The starting design is an 86-residue minibinder that rests its second and third helices against a mostly helical face of its target, a STAS domain-containing protein from Gammaproteobacteria.

Target sequence: MAKNSKKNKSTAQDITIDCGDLLDISMVNEINQKLKESLSAGRDISINISNIERIDTAGAQMLCAFYQDAKSKKIKCEWTPPSGIFSKSIEQLGLSEHLEIPATS

Starting binder sequence: SIMEELKEKIKELIKTLKEQLKKSSDPKEVMKEFIKPATRLGLEFAKKSSNPLEILKLTNKFVDVYERGENSDPSEVVSKLEKLLQ

Predicted structure:
């Protein structure tokens, strides 16, 4: 008997975008395409930022722009608990309030 | 163009930065307060652009100049920031 750990999870399939361990300008085109596709699906979105070990300003800005776009379209978008590197980088760039990030993982 | 509008807004920020550096007894603190508005401008203009990659690249270069020059002479850092807008 296989059970989903979140019994109250919507039967609309949530889309998970995994940012991996490196999110910088070299990854922007690939990740941005996945983000845009998730907005077209009209489903709830979860962005996995828990494993990020390196991020630059381009990666941070891309995620921020995406989150604000999802909010403007009324699409539910949530973050996994952030890595310490992600949280520190976002704070140093002054982007923390734009992302509504949960407590550090 | 969107890129030229962004560059003009950043020139205004640099002008303010230079004025604040003249008045300040703590230039490192003044430099810290510059990078956050610059990052916010880059974000807002990337959101307006249908092809934000060049805007993201410019903002990356700005932050990189700031981070590498955090302990450097502020006037040299400002000069490098100005060169990115040319």
């Amino acid at each position: 008997m296989a059970k989903n750990s979140k019994k109250n999870k919507s039967t609309a399939q949530d889309i998970t975008i995994d940012c991996g361990d490196l999110l910088d300008i070299s990854m922007v085109n690939e990740i941005n395409q996945k983000l845009k596709e998730s907005l077209s699906a009209g489903r709830d979105i979860s962005i996995n930022i828990s494993n990020i070990e390196r991020i630059d300003t381009a990666g941070a800005q891309m995620l921020c722009a995406f989150y604000q776009d999802a909010k403007s379209k009324k699409i539910k978008c949530e973050w996994t608990p952030p890595s310490g590197i992600f949280s520190k980088s976002i704070e140093q760039l002054g982007l923390s309030e734009h992302l509504e990030i949960p407590a550090t993982s | 163009s969107i890129m030229e509008e962004l560059k003009e807004k950043i020139k205004e920020l640099i002008k303010t930065l230079k004025e604040q550096l003249k008045k300040s007894s703590d230039p490192k603190e003044v430099m810290k307060e510059f990078i956050k508005p610059a990052t916010r401008l880059g974000l807002e203009f990337a959101k307006k652009s249908s092809n934000p990659l060049e805007i993201l690249k410019l903002t990356n270069k700005f932050v990189d100049v700031y981070e590498r020059g955090e302990n450097s002479d502020p006037s040299e850092v400002v000069s490098k920031l100005e060169k990115l807008l040319q």

On binder helix 2, K36 and R40 lie against target G94 and H98, T39 meets Q61 and L95, L43 covers Q61, C64 and A65, and K47 hydrogen-bonds to Q68. On helix 3, L53 and K57 flank target I25, L56 and T59 meet Q61, N60 hydrogen-bonds to D56 and the backbone of T57 and A58, and V63 touches T57 and L93.

All structures and binding outcomes here are predictions from a modeled interface, not measurements. Each trial makes swaps in the binder and is compared with the parent sequence, the best design up to that point.

## Trial 1

Q: What happens with L56→I in helix 3 and D73→P in a loop?

A: The pair is computed to be about neutral, so the parent sequence stays. I56 keeps leucine's contacts with target A58 and Q61 and adds M62, while position 73 stays off the interface. Binder R40 gains a hydrogen bond to the target's G94 backbone, but N60 loses its bonds to the T57 and A58 backbone. These gains and losses may cancel.

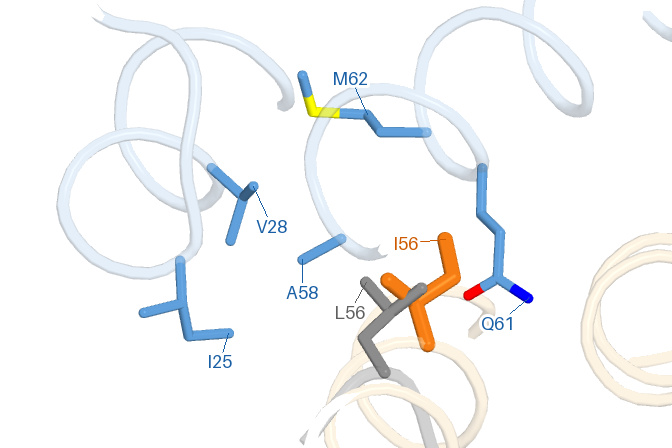
L56→I near target A58, Q61 and M62, with the old side chain in gray, the new one in orange and target residues in blue. Dashes in these pictures mark polar contacts in a single prediction; the text follows the consensus of the predictions, so the two can differ.

## Trial 2

Q: How do R40→Y and L43→N, both in helix 2, fare?

A: They are computed to be strongly unfavorable and are dropped. The model cannot place this binder reliably, so its contacts are unknown. In the parent sequence, R40 lies against target H98 and L43 covers Q61, C64 and A65. Polar asparagine may be a poor cover for that partly nonpolar patch, though the tyrosine could also be responsible.

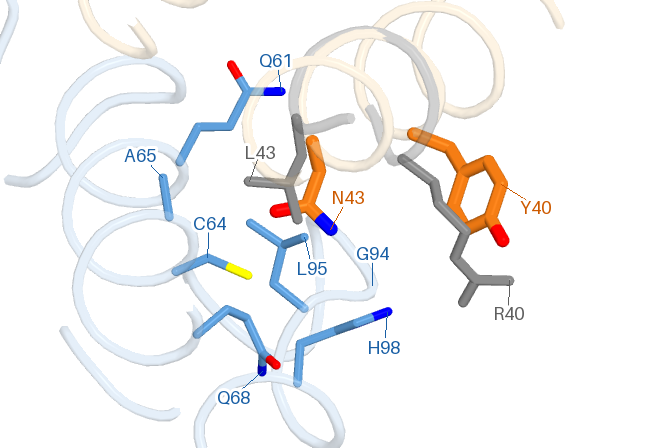
L43→N and R40→Y beside target Q61, C64, A65, G94 and H98.

## Trial 3

Q: What follows from placing two leucines in helix 2, T39→L and K47→L?

A: The result is computed to be strongly unfavorable, and neither is kept. No dependable binding arrangement emerges. Leucine is bulkier than T39, which sits against target Q61 and L95, and it cannot make K47's side-chain hydrogen bond to target Q68. Crowding, the missing bond or both could explain the outcome.

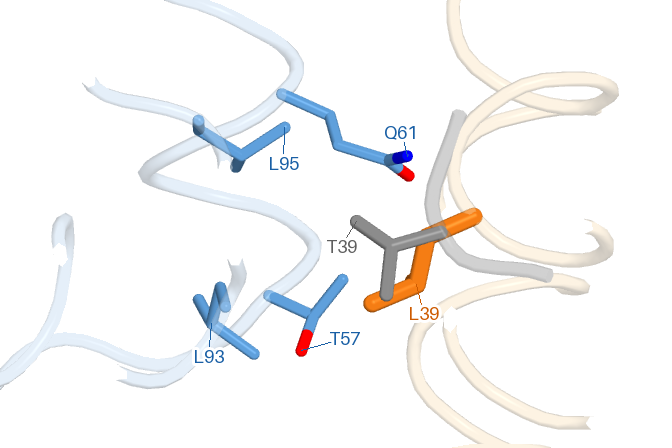
T39→L among target T57, Q61, L93 and L95.

## Trial 4

Q: What about T39→I in helix 2 with K57→L in helix 3?

A: This pair is computed to be strongly unfavorable and is set aside. Again the binder's placement is uncertain. Isoleucine branches like threonine but is larger, which may matter beside target Q61 and L95. The other swap removes a charge next to target I25, and the two effects cannot be separated.

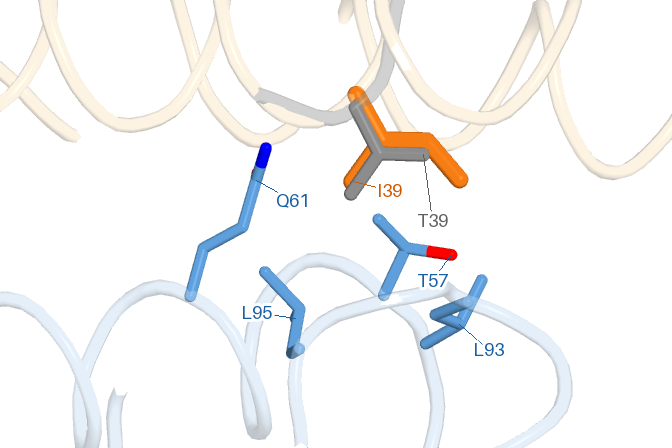
T39→I near target T57, Q61, L93 and L95, with the variant laid onto the earlier design's pose.

## Trial 5

Q: How does helix 3 respond to L56→M, K57→S and D64→K?

A: Together they are computed to be favorable, and all three enter the parent sequence. M56 retains target A58 and Q61 and reaches M62, a nonpolar partner suited to its flexible side chain. S57 only grazes target I25, where lysine had rested. Position 64, formerly out of contact, now brushes target D56, and trading a negative charge for a positive one may help near that acid.

Elsewhere, binder R40 hydrogen-bonds to the target's G94 backbone and K36 reaches L93, while N60 loses A58. No single swap can claim the gain.

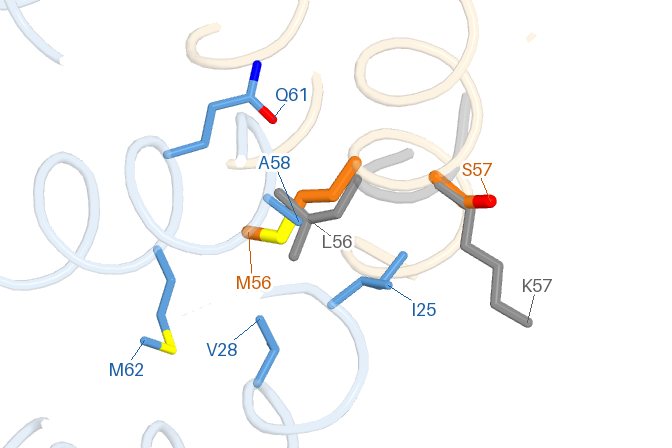
L56→M and K57→S near target I25, V28, A58, Q61 and M62.

## Trial 6

Q: What is the effect of L43→M with K47→L in helix 2?

A: It is computed to be strongly unfavorable, leaving the parent sequence unchanged. The model finds no trustworthy placement. Methionine is still nonpolar but differs in shape from L43, which now spans target Q61, C64, A65 and H98. K47→L again removes the group that bonds to target Q68. Both trials containing that swap fare badly, although neither isolates it.

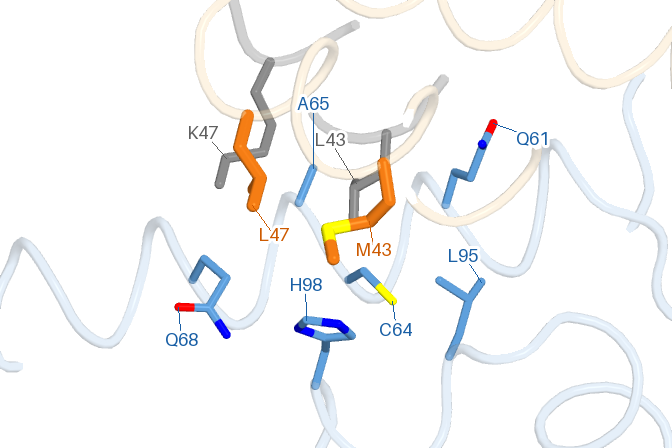
L43→M and K47→L facing target Q61, C64, A65, Q68 and H98.

## Trial 7

Q: How does R40→Q in helix 2 work alongside N60→R and K64→Y in helix 3?

A: The set is computed to be strongly unfavorable and is discarded. Q40 loses arginine's bond to the target's G94 backbone and barely reaches H98. R60 forms a salt bridge with target D56 and touches I25, but gives up asparagine's bond to the T57 backbone. Y64 makes no lasting contact. The salt bridge apparently cannot offset what is lost.

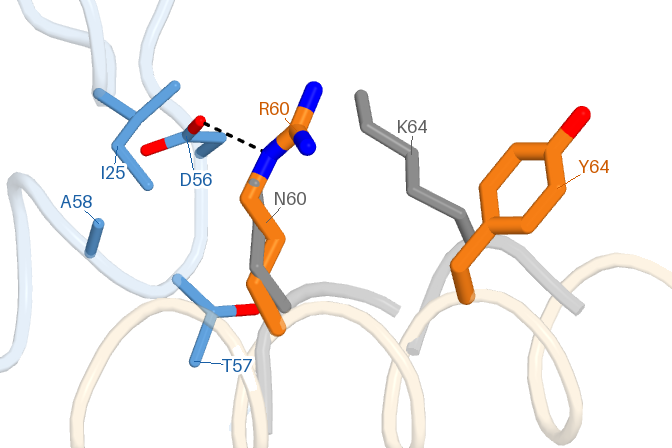
N60→R and K64→Y around target I25, D56, T57 and A58.

## Trial 8

Q: What comes of N60→M and V63→L in helix 3?

A: These swaps are computed to be strongly unfavorable and go no further. With the complex too uncertain to read, the explanation rests on the old contacts. Methionine cannot reproduce N60's side-chain hydrogen bonding near target D56 and T57, and leucine may be too large where V63 meets target T57 and L93.

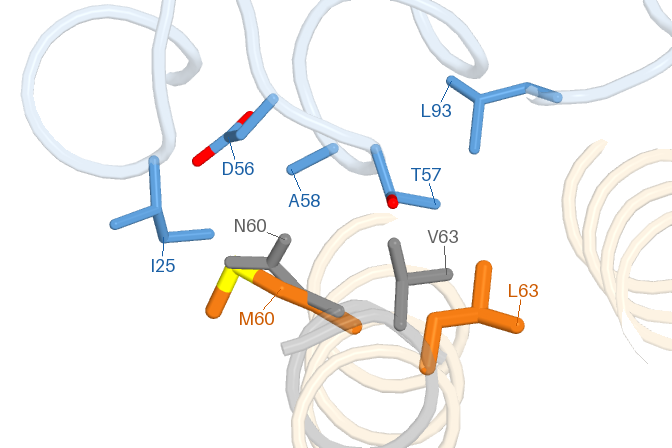
N60→M and V63→L beside target D56, T57, A58 and L93.

## Trial 9

Q: What do two valines in helix 2, T39→V and A46→V, bring?

A: The change is computed to be favorable, and both join the parent sequence. Valine is about threonine's size, with a methyl in place of the hydroxyl. V39 keeps the contacts with target L93 and L95 and the backbone hydrogen bond involving Q61, and adds T57. A small nonpolar group plausibly suits these leucines.

V46 lightly brushes target Q61 and A65, which alanine did not, so it may share the credit. The gain comes despite binder N60 losing its bond to the T57 backbone and M56 losing Q61.

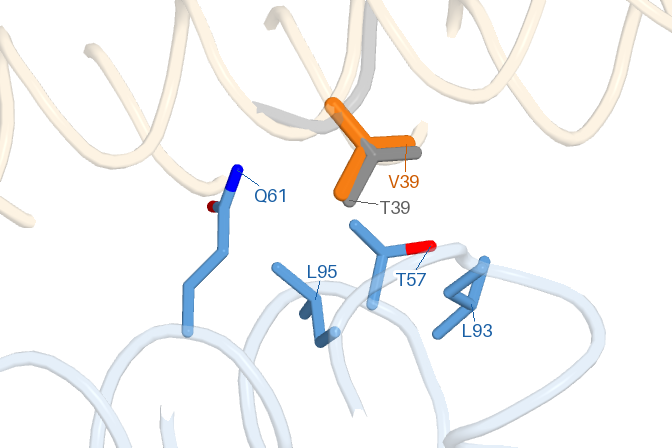
T39→V among target T57, Q61, L93 and L95.

## Trial 10

Q: How do P37→V in helix 2 and S72→D in a loop turn out?

A: They are computed to be favorable and are carried into the parent sequence. Neither position has a lasting target contact before or after, so direct contacts do not explain the result. Replacing a proline may steady helix 2, and binder N60 regains its bond to the target's T57 backbone, but the cause remains uncertain.

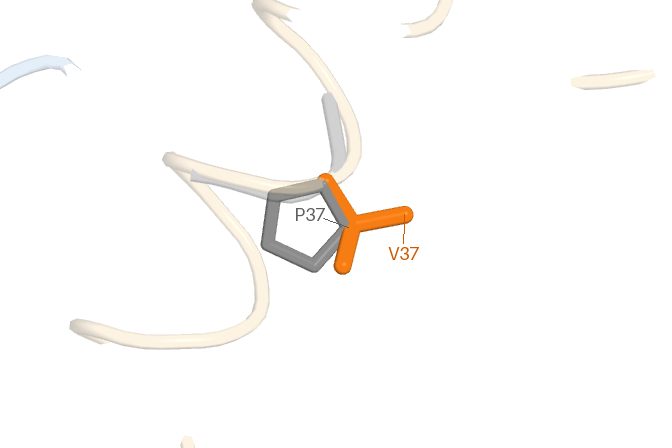
P37→V, with no target residue close enough to be drawn.

## Trial 11

Q: What results from V46→H in helix 2 and V63→I in helix 3?

A: The combination is computed to be unfavorable, so both valines stay. H46 rests more fully against target A65, and I63 meets the same T57 and L93 as before. However, binder R40 loses target G94, and the backbone hydrogen bond with Q61 moves from binder V39 to G42. The larger side chains may shift how helix 2 sits.

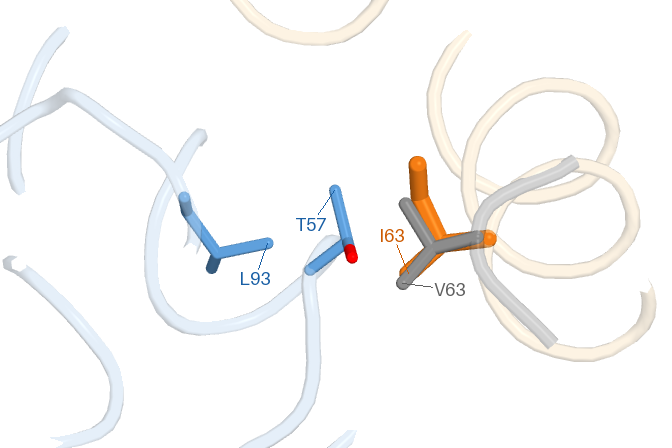
V63→I next to target T57 and L93.

## Trial 12

Q: How does L43→V in helix 2 combine with N60→R and V63→Q in helix 3?

A: The trio is computed to be strongly unfavorable and is not adopted. Shorter V43 still meets target Q61, C64 and A65 but no longer reaches H98. Polar Q63 keeps target T57 and loses L93. R60 again forms a salt bridge with target D56, this time with a backbone hydrogen bond involving T57. Thinner nonpolar packing may outweigh that charge pairing.

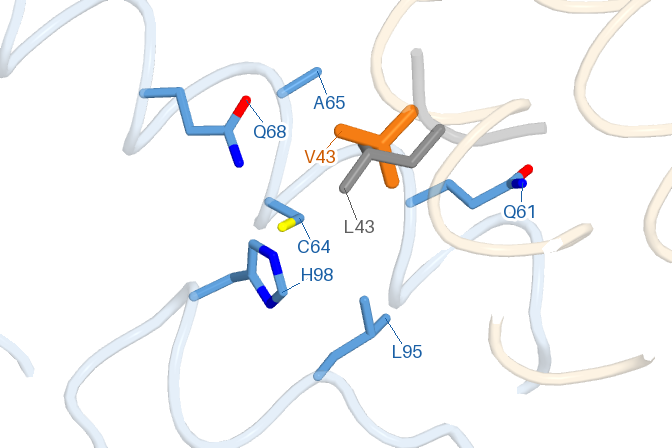
L43→V facing target Q61, C64, A65 and H98.

## Trial 13

Q: What happens with V39→M in helix 2 and L53→F in helix 3?

A: The outcome is computed to be strongly unfavorable, and the parent sequence stands. M39 keeps target T57 and L93 but loses L95. F53 adds target N29 to leucine's I25 and V28. Meanwhile, binder R40 packs less closely at target G94, and N60 loses its bond to the T57 backbone. Extra bulk at either position may disturb the fit nearby.

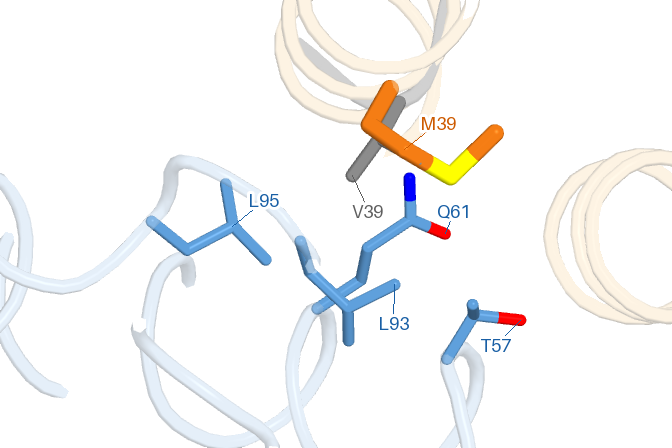
V39→M among target T57, Q61, L93 and L95.

## Trial 14

Q: What is the verdict on L43→Y in helix 2 with L53→E in helix 3?

A: Both are dropped, as the pair is computed to be strongly unfavorable. Y43 gains target Q68 but loses Q61, and binder K47 and R40 lose their hydrogen bonds to Q68 and the G94 backbone. The ring may displace those neighbors. Charged E53 leaves target I25 and V28, a nonpolar surface it should suit poorly, and only skims N29.

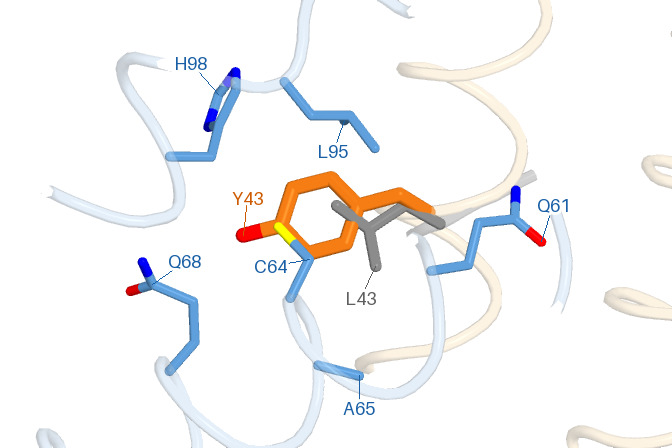
L43→Y near target Q61, C64, A65, Q68 and H98.

## Trial 15

Q: How do K36→V and L43→K in helix 2 fare?

A: They are computed to be strongly unfavorable and are left out. The model cannot settle on a reliable complex. Valine may be too short to reach target G94 as K36 does, while K43 would bring a charge to the surface around target C64 and A65 that leucine covers.

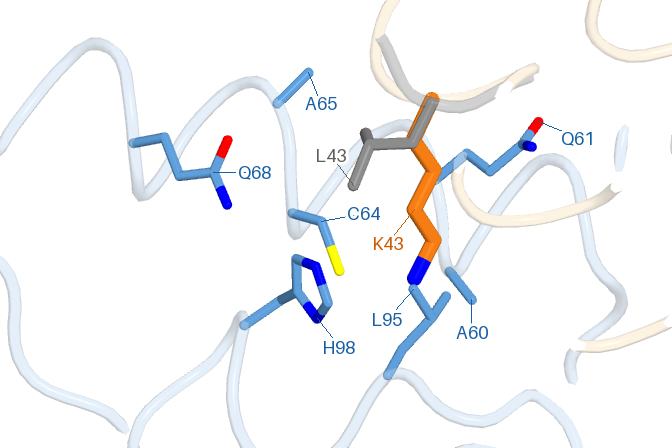
L43→K near target Q61, C64, A65 and H98, with the variant laid onto the earlier design's pose.

## Trial 16

Q: What follows from S25→D in a loop and M56→L in helix 3?

A: This is computed to be unfavorable, so S25 and M56 remain. Binder position 25 is off the interface either way. In the parent sequence, M56 touches target V28, A58 and M62, whereas L56 meets A58 and Q61. Binder L53 also loses V28. Methionine's reach probably serves this nonpolar patch better, though the loop swap could contribute.

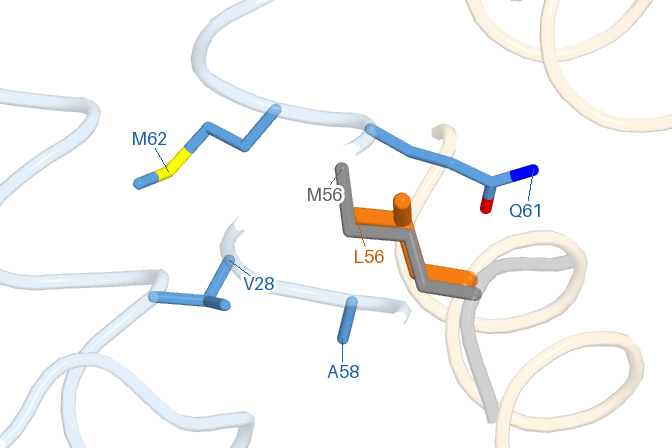
M56→L beside target V28, A58, Q61 and M62.

## What this target wants

The best design is the parent sequence from trial 10, carrying P37→V, T39→V, A46→V, L56→M, K57→S, D64→K and S72→D. It is computed to be far more favorable than the start, with a confidently modeled interface.

Final binder sequence: SIMEELKEKIKELIKTLKEQLKKSSDPKEVMKEFIKVAVRLGLEFVKKSSNPLEIMSLTNKFVKVYERGENDDPSEVVSKLEKLLQ

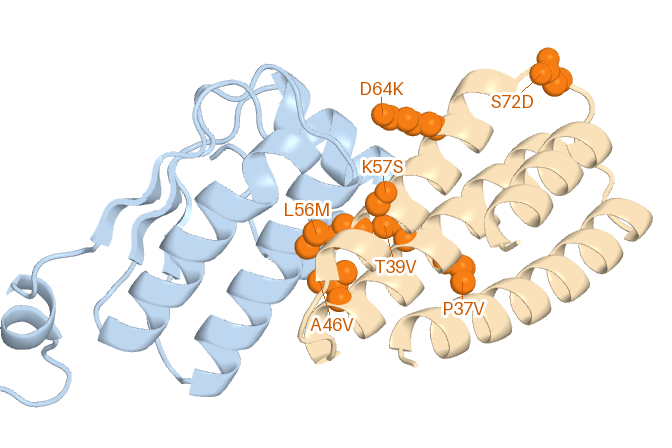
The whole final complex, with the target in pale blue, the binder in pale orange and side chains that differ from the start as orange spheres.

The predictions favor closely fitted nonpolar side chains on the binder: small valines at 39 and 63 against target T57 and L93, leucine at 43 across Q61, C64, A65 and H98, leucine at 53 on I25 and V28, and flexible methionine at 56 reaching V28 and M62.

Around these, they favor keeping the binder's polar partners: long, basic R40 for the target's G94 backbone, K47 for Q68, and compact N60 for D56 and the T57 backbone.

They disfavor anything larger than valine at 39 or 63, any of the tested replacements for L43, an aromatic or acidic residue at 53, and trading N60 for arginine, even with its salt bridge. Because the swaps always came in groups, these preferences are inferred from patterns across trials.